User: The target is ribosomal RNA large subunit methyltransferase H from Alphaproteobacteria: MRITIIAVGRRKKGPEQALFDQYKGRLPWPLDLKLVEEKKPLSGDALKAREAELLTAALPDGATVIAMDERGRSLASPDFAERLGAWRDDGVRDLAFLIGGADGLAEEARARADFMLSLGKQTWPHQLVPALLAEQLYRGHAILTGHPYHRV

The starting design is a 72-residue minibinder: GLSKKEKKEYEAAIKIFKKRAEHLKEKGPNNDMEAETGLTFALDAPAMSDEEGKEFLKLLEAIIKSYEKALQ

The two are predicted to dock like this:
Amino acid sequence: MRITIIAVGRRKKGPEQALFDQYKGRLPWPLDLKLVEEKKPLSGDALKAREAELLTAALPDGATVIAMDERGRSLASPDFAERLGAWRDDGVRDLAFLIGGADGLAEEARARADFMLSLGKQTWPHQLVPALLAEQLYRGHAILTGHPYHRV
Amino acid sequence: GLSKKEKKEYEAAIKIFKKRAEHLKEKGPNNDMEAETGLTFALDAPAMSDEEGKEFLKLLEAIIKSYEKALQ
Repeated sequence: MRITIIAVGRRKKGPEQALFDQYKGRLPWPLDLKLVEEKKPLSGDALKAREAELLTAALPDGATVIAMDERGRSLASPDFAERLGAWRDDGVRDLAFLIGGADGLAEEARARADFMLSLGKQTWPHQLVPALLAEQLYRGHAILTGHPYHRV
Repeated sequence: GLSKKEKKEYEAAIKIFKKRAEHLKEKGPNNDMEAETGLTFALDAPAMSDEEGKEFLKLLEAIIKSYEKALQ
């Protein structure tokens, strides 16, 4: 199973990228972060629509798609691990996570998603979201293997 | 500068990361924390060497400092 995180944003060196890389290096699955950005000075619904086009165009063919949205399901770590295990066992080749820009995902991108996931009730700085997701992927792996990383 | 929404996000992230850093320093590797958001951002020692734990702590503190500066 290959995992791709596709996020609206600009690549920046910094501790957020370093944190993401730490968890990426510990995963049993290949994990890639792909950043997309509309450089034209769009705003509002026009920007959201264009960002959705960029995100969707970057999807691997035939991917199972998870949209990251604060209104999505908030899963405890064991429930997320169970879903990861099911996708792996069902033979999913490509698992893709979509992270929208500051104004969120347009309906087109949400409609493409097979599942909507929340990082909980708190909204996060967007540059942290890939690192938080990588940590949750690692925790899901640890639960599936009985690894002591997750103790609750 | 930061929007009102972004300021709130940065403040919340600082609070969570400070709690993580304090827990790591005081209780070491046996860390059993859930985030209020249904996710945990944990550094568990059994899966992590002392050197790896020090690296995560440096990254958490670097993020905290970066966000505190942005809020000024």

Where does it sit?

Model: The site spans helical target residues from Pro15 to Arg26 and Gln127 to Arg139, plus loops around Trp124 and Tyr149. The binder meets them with its first and third helices and the loop preceding the third. All structures and outcomes here are computed predictions, untested by experiment.

User: The first trial is Tyr10Gly + Met48Tyr in the binder. What happens?

Model: Tyr10 rests on the target's Pro125 and hydrogen-bonds to its Gln127, while Met48 lies against its Arg26. Predicted binding is much weaker, so the start remains the current lead. The variant cannot be placed reliably. Glycine removes the ring and may loosen the first helix, but either substitution could be responsible.

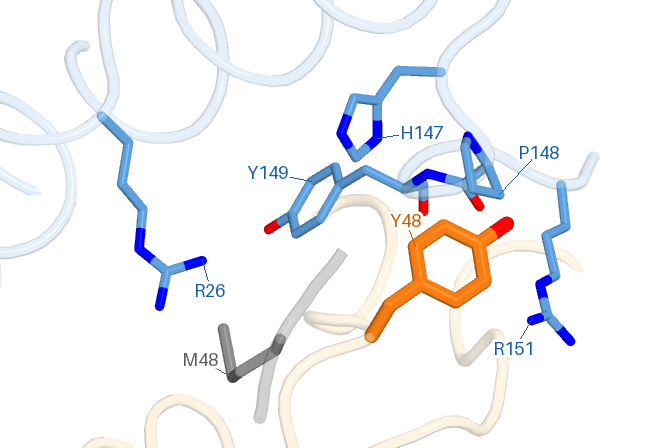
Met48Tyr, laid onto the earlier pose near target Arg26 and Tyr149, with the old side chain gray, the new one orange and target residues blue. Each close-up shows one of several predicted models, with close polar atoms joined by dashes; the text follows the consensus of the predictions, so the two can differ.

User: What about Met33Ala + Asp44Asn?

Model: Met33, in the second helix, has no steady target contact, and loop residue Asp44 leans on the target's Tyr149. Predicted binding is about the same, and neither substitution is kept. Ala33 also lacks a steady partner. Asn44 makes backbone hydrogen bonds to target Tyr23 and Tyr149, perhaps offset by binder Phe41 leaving target Leu132.

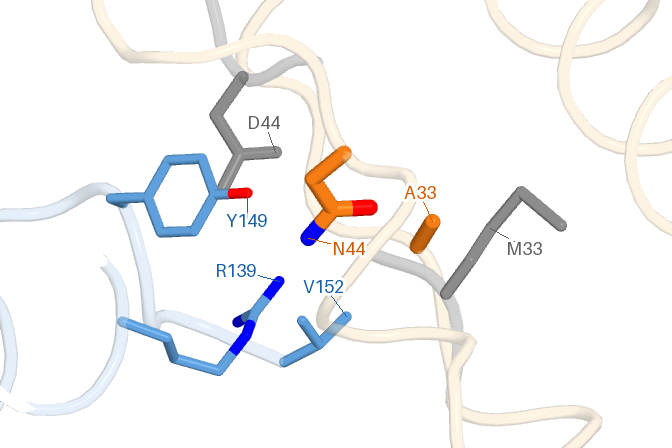
Met33Ala + Asp44Asn near target Arg139, Tyr149 and Val152, with the old binder laid onto the new pose.

User: And Ala47Gly?

Model: This loop alanine sits against the target's Tyr149. Predicted binding is stronger, making this the current lead. Gly47 only grazes target Arg26 and His147, but binder Asp32 and Glu34 gain salt bridges to target Arg139, and binder Pro46 reaches target Tyr138. Glycine's backbone freedom probably lets the loop settle differently.

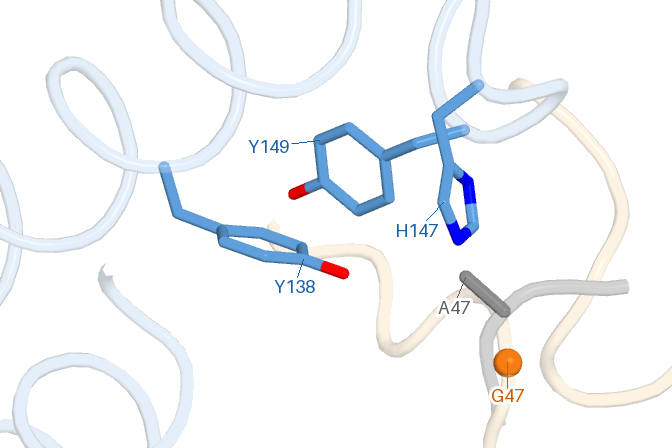
Ala47Gly beside target Tyr138, His147 and Tyr149.

User: What does Pro46Phe do next door?

Model: Pro46 touches the target's Tyr138 and Tyr149. Predicted binding is essentially unchanged, so proline stays. Phe46 meets target Ala142 and makes a backbone hydrogen bond to Tyr138, apparently an even trade.

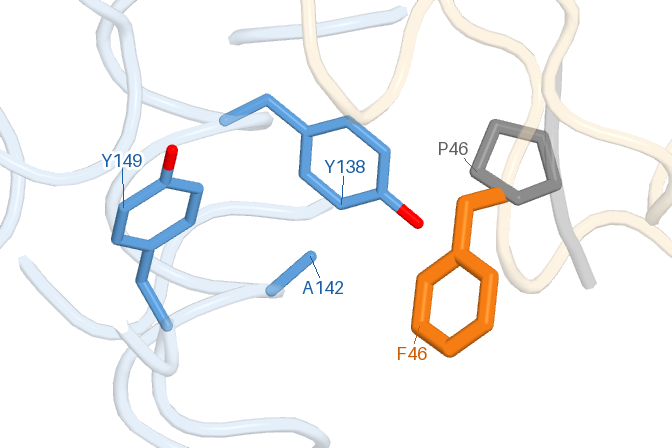
Pro46Phe with target Tyr138, Ala142 and Tyr149.

User: How about Pro46Met + Met48Arg?

Model: Pro46 lies against those same tyrosines, and Met48 against the target's Arg26. The pair gives weaker predicted binding and is dropped. Met46 merely brushes Arg26, Arg48 finds no steady partner, and the binder shifts, its Phe41 losing target Leu119 and Trp124. Repulsion between the arginines is plausible, though losing proline's rigidity could also matter.

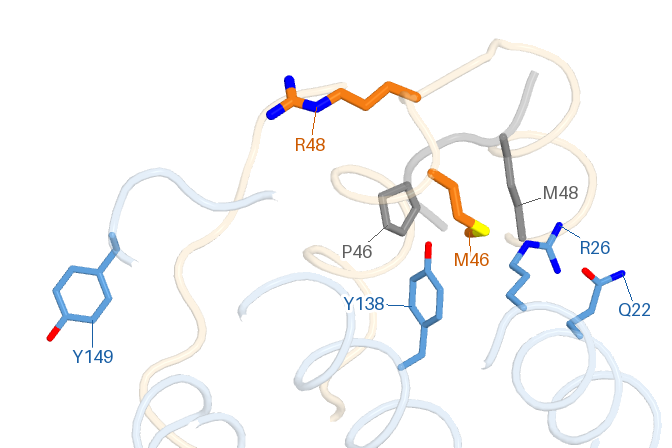
Pro46Met + Met48Arg near target Arg26, Tyr138 and Tyr149.

User: What does Asp44Asn do alone?

Model: In the current lead, Asp44 forms a salt bridge with the target's Arg139 and backbone hydrogen bonds to its Tyr23 and Tyr149. Predicted binding holds about level, and aspartate stays. Asn44 keeps only the Tyr23 bond, and binder Glu34 also loses its bridge to Arg139. The contacts don't explain why these losses cost so little.

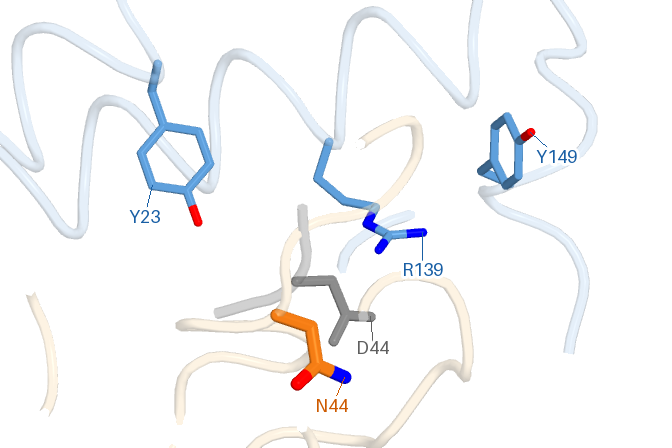
Asp44Asn with target Tyr23, Arg139 and Tyr149.

User: And Tyr10Glu?

Model: Tyr10 covers the target's Pro125 and hydrogen-bonds to its Gln127. With glutamate, predicted binding is weaker, so tyrosine remains. Glu10 still touches Pro125 but misses Gln127, suggesting that tyrosine's reach and hydroxyl are useful here.

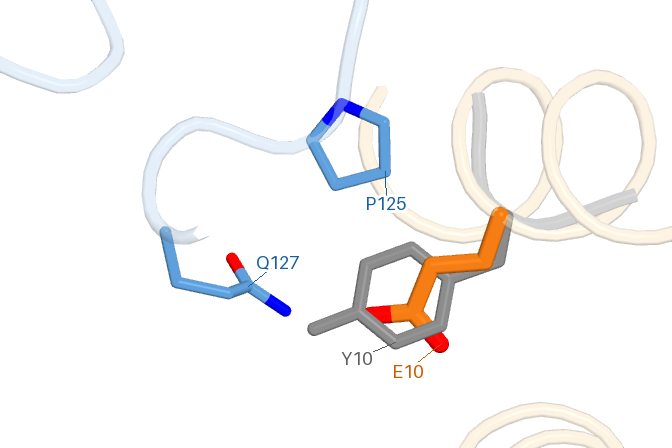
Tyr10Glu beside target Pro125 and Gln127.

User: What comes of Phe17Leu + Leu59Ile?

Model: Phe17, in the first helix, touches the target's Leu128, and Leu59, in the third, its Pro15 and Ala18. Predicted binding is stronger, and both join the current lead. Leu17 has no steady target contact, while Ile59 adds target Leu19 and Gln22, and binder Phe56 also gains Gln22. The third helix may fit more snugly, though neither substitution is tried alone.

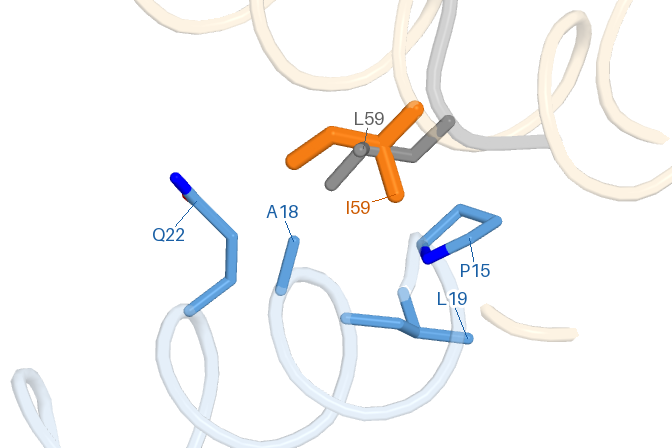
Leu59Ile against target Pro15, Ala18, Leu19 and Gln22.

User: And Pro46Ala + Ile63Asn?

Model: Pro46 contacts the target's Tyr138 and Tyr149, with a backbone hydrogen bond to its Arg26. Ile63, in the third helix, rests on target Pro15 and Leu19. The result is stronger predicted binding, so this becomes the current lead.

Ala46 makes a backbone hydrogen bond to Tyr138 and touches target Tyr149 and His150. Asn63 hydrogen-bonds to the backbone of target Pro15 and Glu16. Alanine frees a backbone NH that proline lacks, and asparagine's amide suits exposed backbone near a helix's start, so either could contribute.

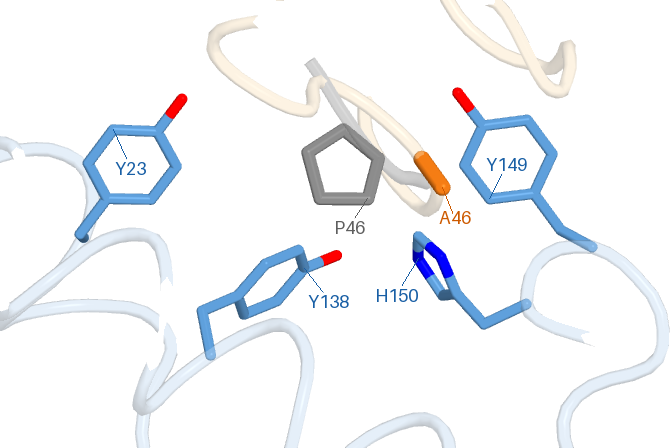
Pro46Ala among target Tyr23, Tyr138, Tyr149 and His150.

User: What happens with Phe56Ile?

Model: Phe56, in the third helix, nestles against the target's Leu19, Gln22 and Tyr23. Predicted binding is far weaker, and phenylalanine stays. Ile56 reaches only Gln22, and binder Leu43 loses its backbone hydrogen bond to Tyr23. The smaller, branched side chain probably cannot cover the surface that the ring does.

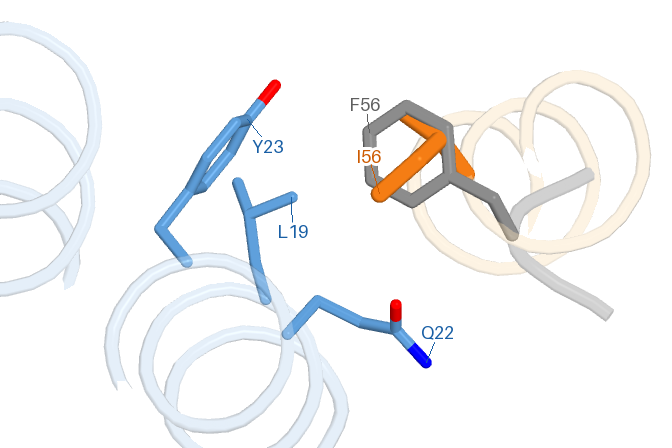
Phe56Ile with target Leu19, Gln22 and Tyr23.

User: How does Tyr10Phe + Tyr67Phe fare?

Model: Both tyrosines touch the target's Pro125. Tyr10 hydrogen-bonds to its Gln127, and Tyr67, in the third helix, to its Glu16. Predicted binding becomes much weaker, so neither is kept. Both rings still meet Pro125, but those hydrogen bonds vanish and the binder shifts. At least one hydroxyl seems important for positioning it.

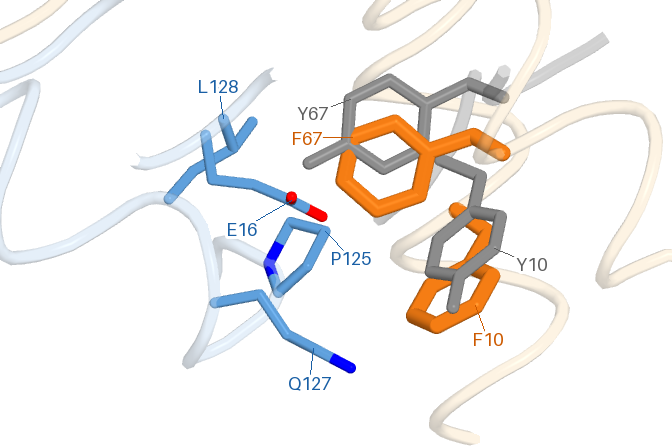
Tyr10Phe + Tyr67Phe near target Glu16, Pro125, Gln127 and Leu128.

User: What about Glu9Lys + Tyr67Glu?

Model: Glu9, in the first helix, hydrogen-bonds to the target's Thr123 and lies along its Trp124 and Pro125. Tyr67 contacts target Glu16 and Pro125. Predicted binding is far weaker, and the current lead stands. No dependable placement emerges. Glu67 might repel Glu16, and lysine cannot accept a hydrogen bond as glutamate does, but the effects aren't separable.

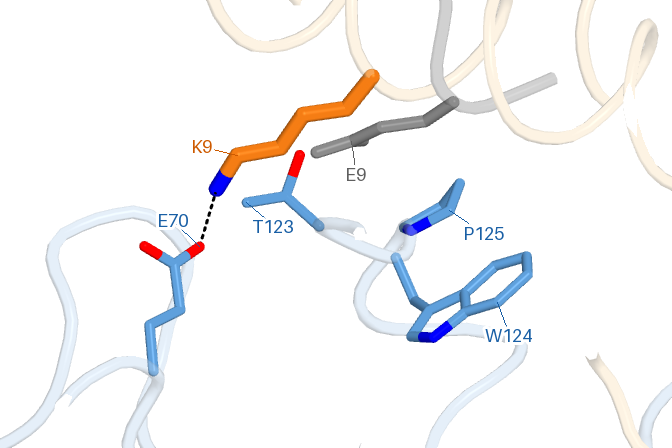
Glu9Lys near target Thr123, Trp124 and Pro125.

User: And Glu52Lys?

Model: Glu52, in the third helix, forms a salt bridge with the target's Arg26. Reversing the charge makes predicted binding much weaker, so glutamate stays. The binder's position becomes uncertain, likely because an attraction to Arg26 turns into repulsion.

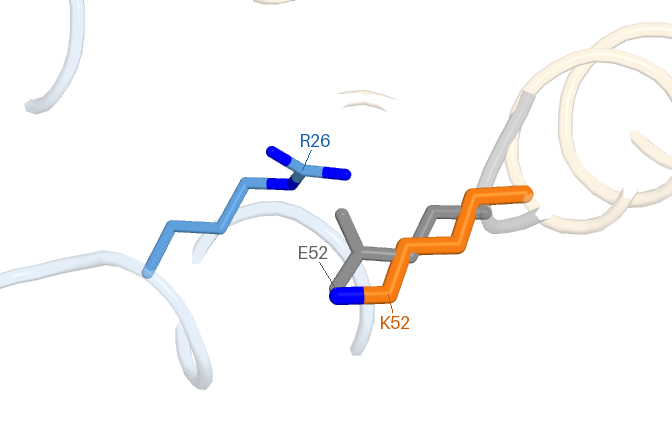
Glu52Lys beside target Arg26.

User: What does Phe56Trp + Ile59Leu do?

Model: Both residues touch the target's Leu19 and Gln22, with Phe56 also on its Tyr23 and Ile59 on its Ala18. Predicted binding comes out far weaker, and the pair is dropped. Leu59 keeps the same partners, but Trp56 loses Leu19, and binder Leu43 and Asp44 lose their backbone hydrogen bonds to Tyr23. Tryptophan's bulk may disturb the loop, although Leu59 could share the blame.

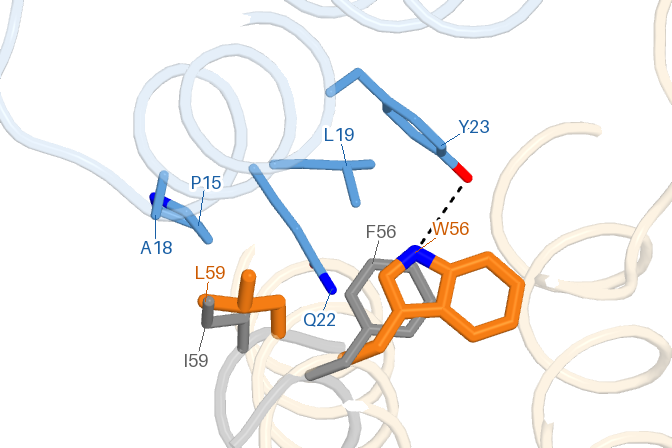
Phe56Trp + Ile59Leu against target Ala18, Leu19, Gln22 and Tyr23.

User: How about Asn31Leu?

Model: Asn31, in the loop before the second helix, only skims the target's Tyr149. Predicted binding is much weaker, so asparagine remains. Leu31 has no steady target contact, and binder Ala12 loses target Gln122 and Trp124. Local contacts don't explain so large an effect; asparagine may support the loop's shape.

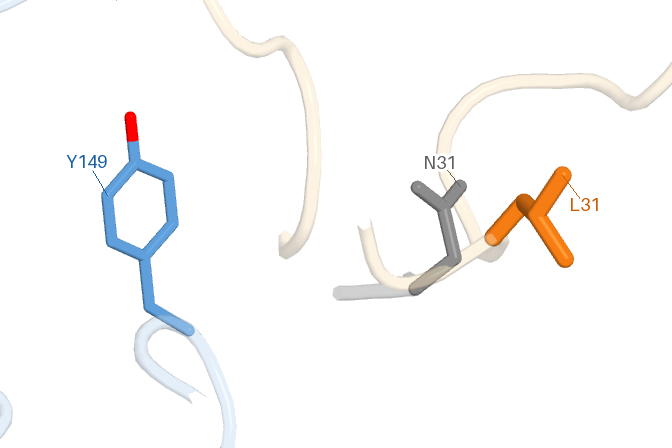
Asn31Leu near target Tyr149.

User: And Glu34Lys + Phe41Met?

Model: Glu34, in the second helix, pairs with the target's Arg139, and loop residue Phe41 sits among its Leu119, Trp124, Leu132 and Gln136. Weaker predicted binding leaves the current lead in place. Lys34 just brushes target Arg151 and Val152, while Met41 keeps only Trp124 and Leu132. The lost salt bridge, the reduced hydrophobic contact or both could account for it.

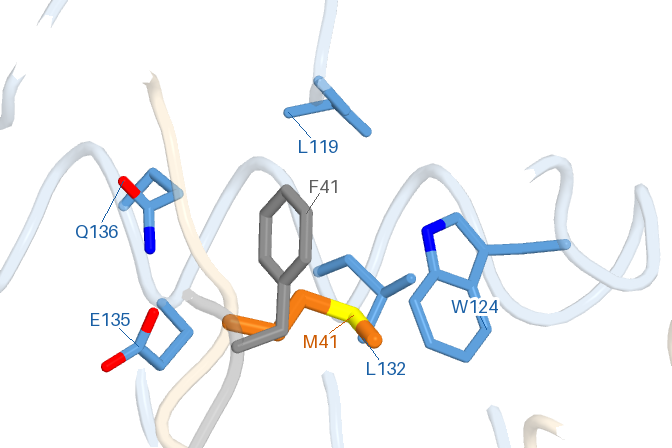
Phe41Met among target Leu119, Trp124, Leu132 and Gln136.

User: Which design is best overall?

Model: The one carrying Phe17Leu + Pro46Ala + Ala47Gly + Leu59Ile + Ile63Asn. Its predicted binding is far stronger than the start's, and its interface is modelled with confidence.

Its sequence is: GLSKKEKKEYEAAIKILKKRAEHLKEKGPNNDMEAETGLTFALDAAGMSDEEGKEFLKILEANIKSYEKALQ

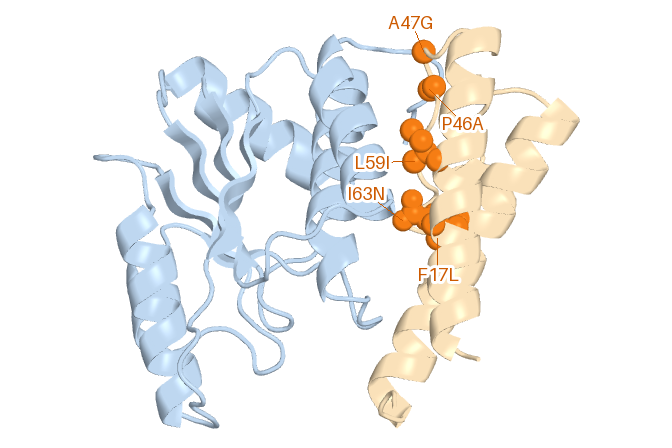
The whole final complex, with the target pale blue, the binder pale orange and side chains that differ from the start as orange spheres.

User: What does this target want from a binder?

Model: The predictions favor phenylalanine at binder position 56 against target Leu19, Gln22 and Tyr23, an acid at 52 facing target Arg26, and tyrosine at 10 reaching target Pro125 and Gln127. In the binder's loops they favor Gly47 and Asn31, probably for backbone shape.

Paired substitutions give less direct support to binder Glu9 at target Thr123, binder Tyr67 at target Glu16, binder Glu34 at target Arg139, and binder Phe41 in the hydrophobic patch around target Trp124. The same caution applies to the binder's Leu17 with branched Ile59, and small Ala46 with polar Asn63.

The predictions argue against a positive charge at binder position 52, and possibly at 9, 34 or 48. They also disfavor stripping the hydroxyls from both Tyr10 and Tyr67, putting leucine at 31, and shrinking, or probably enlarging, the side chain at 56.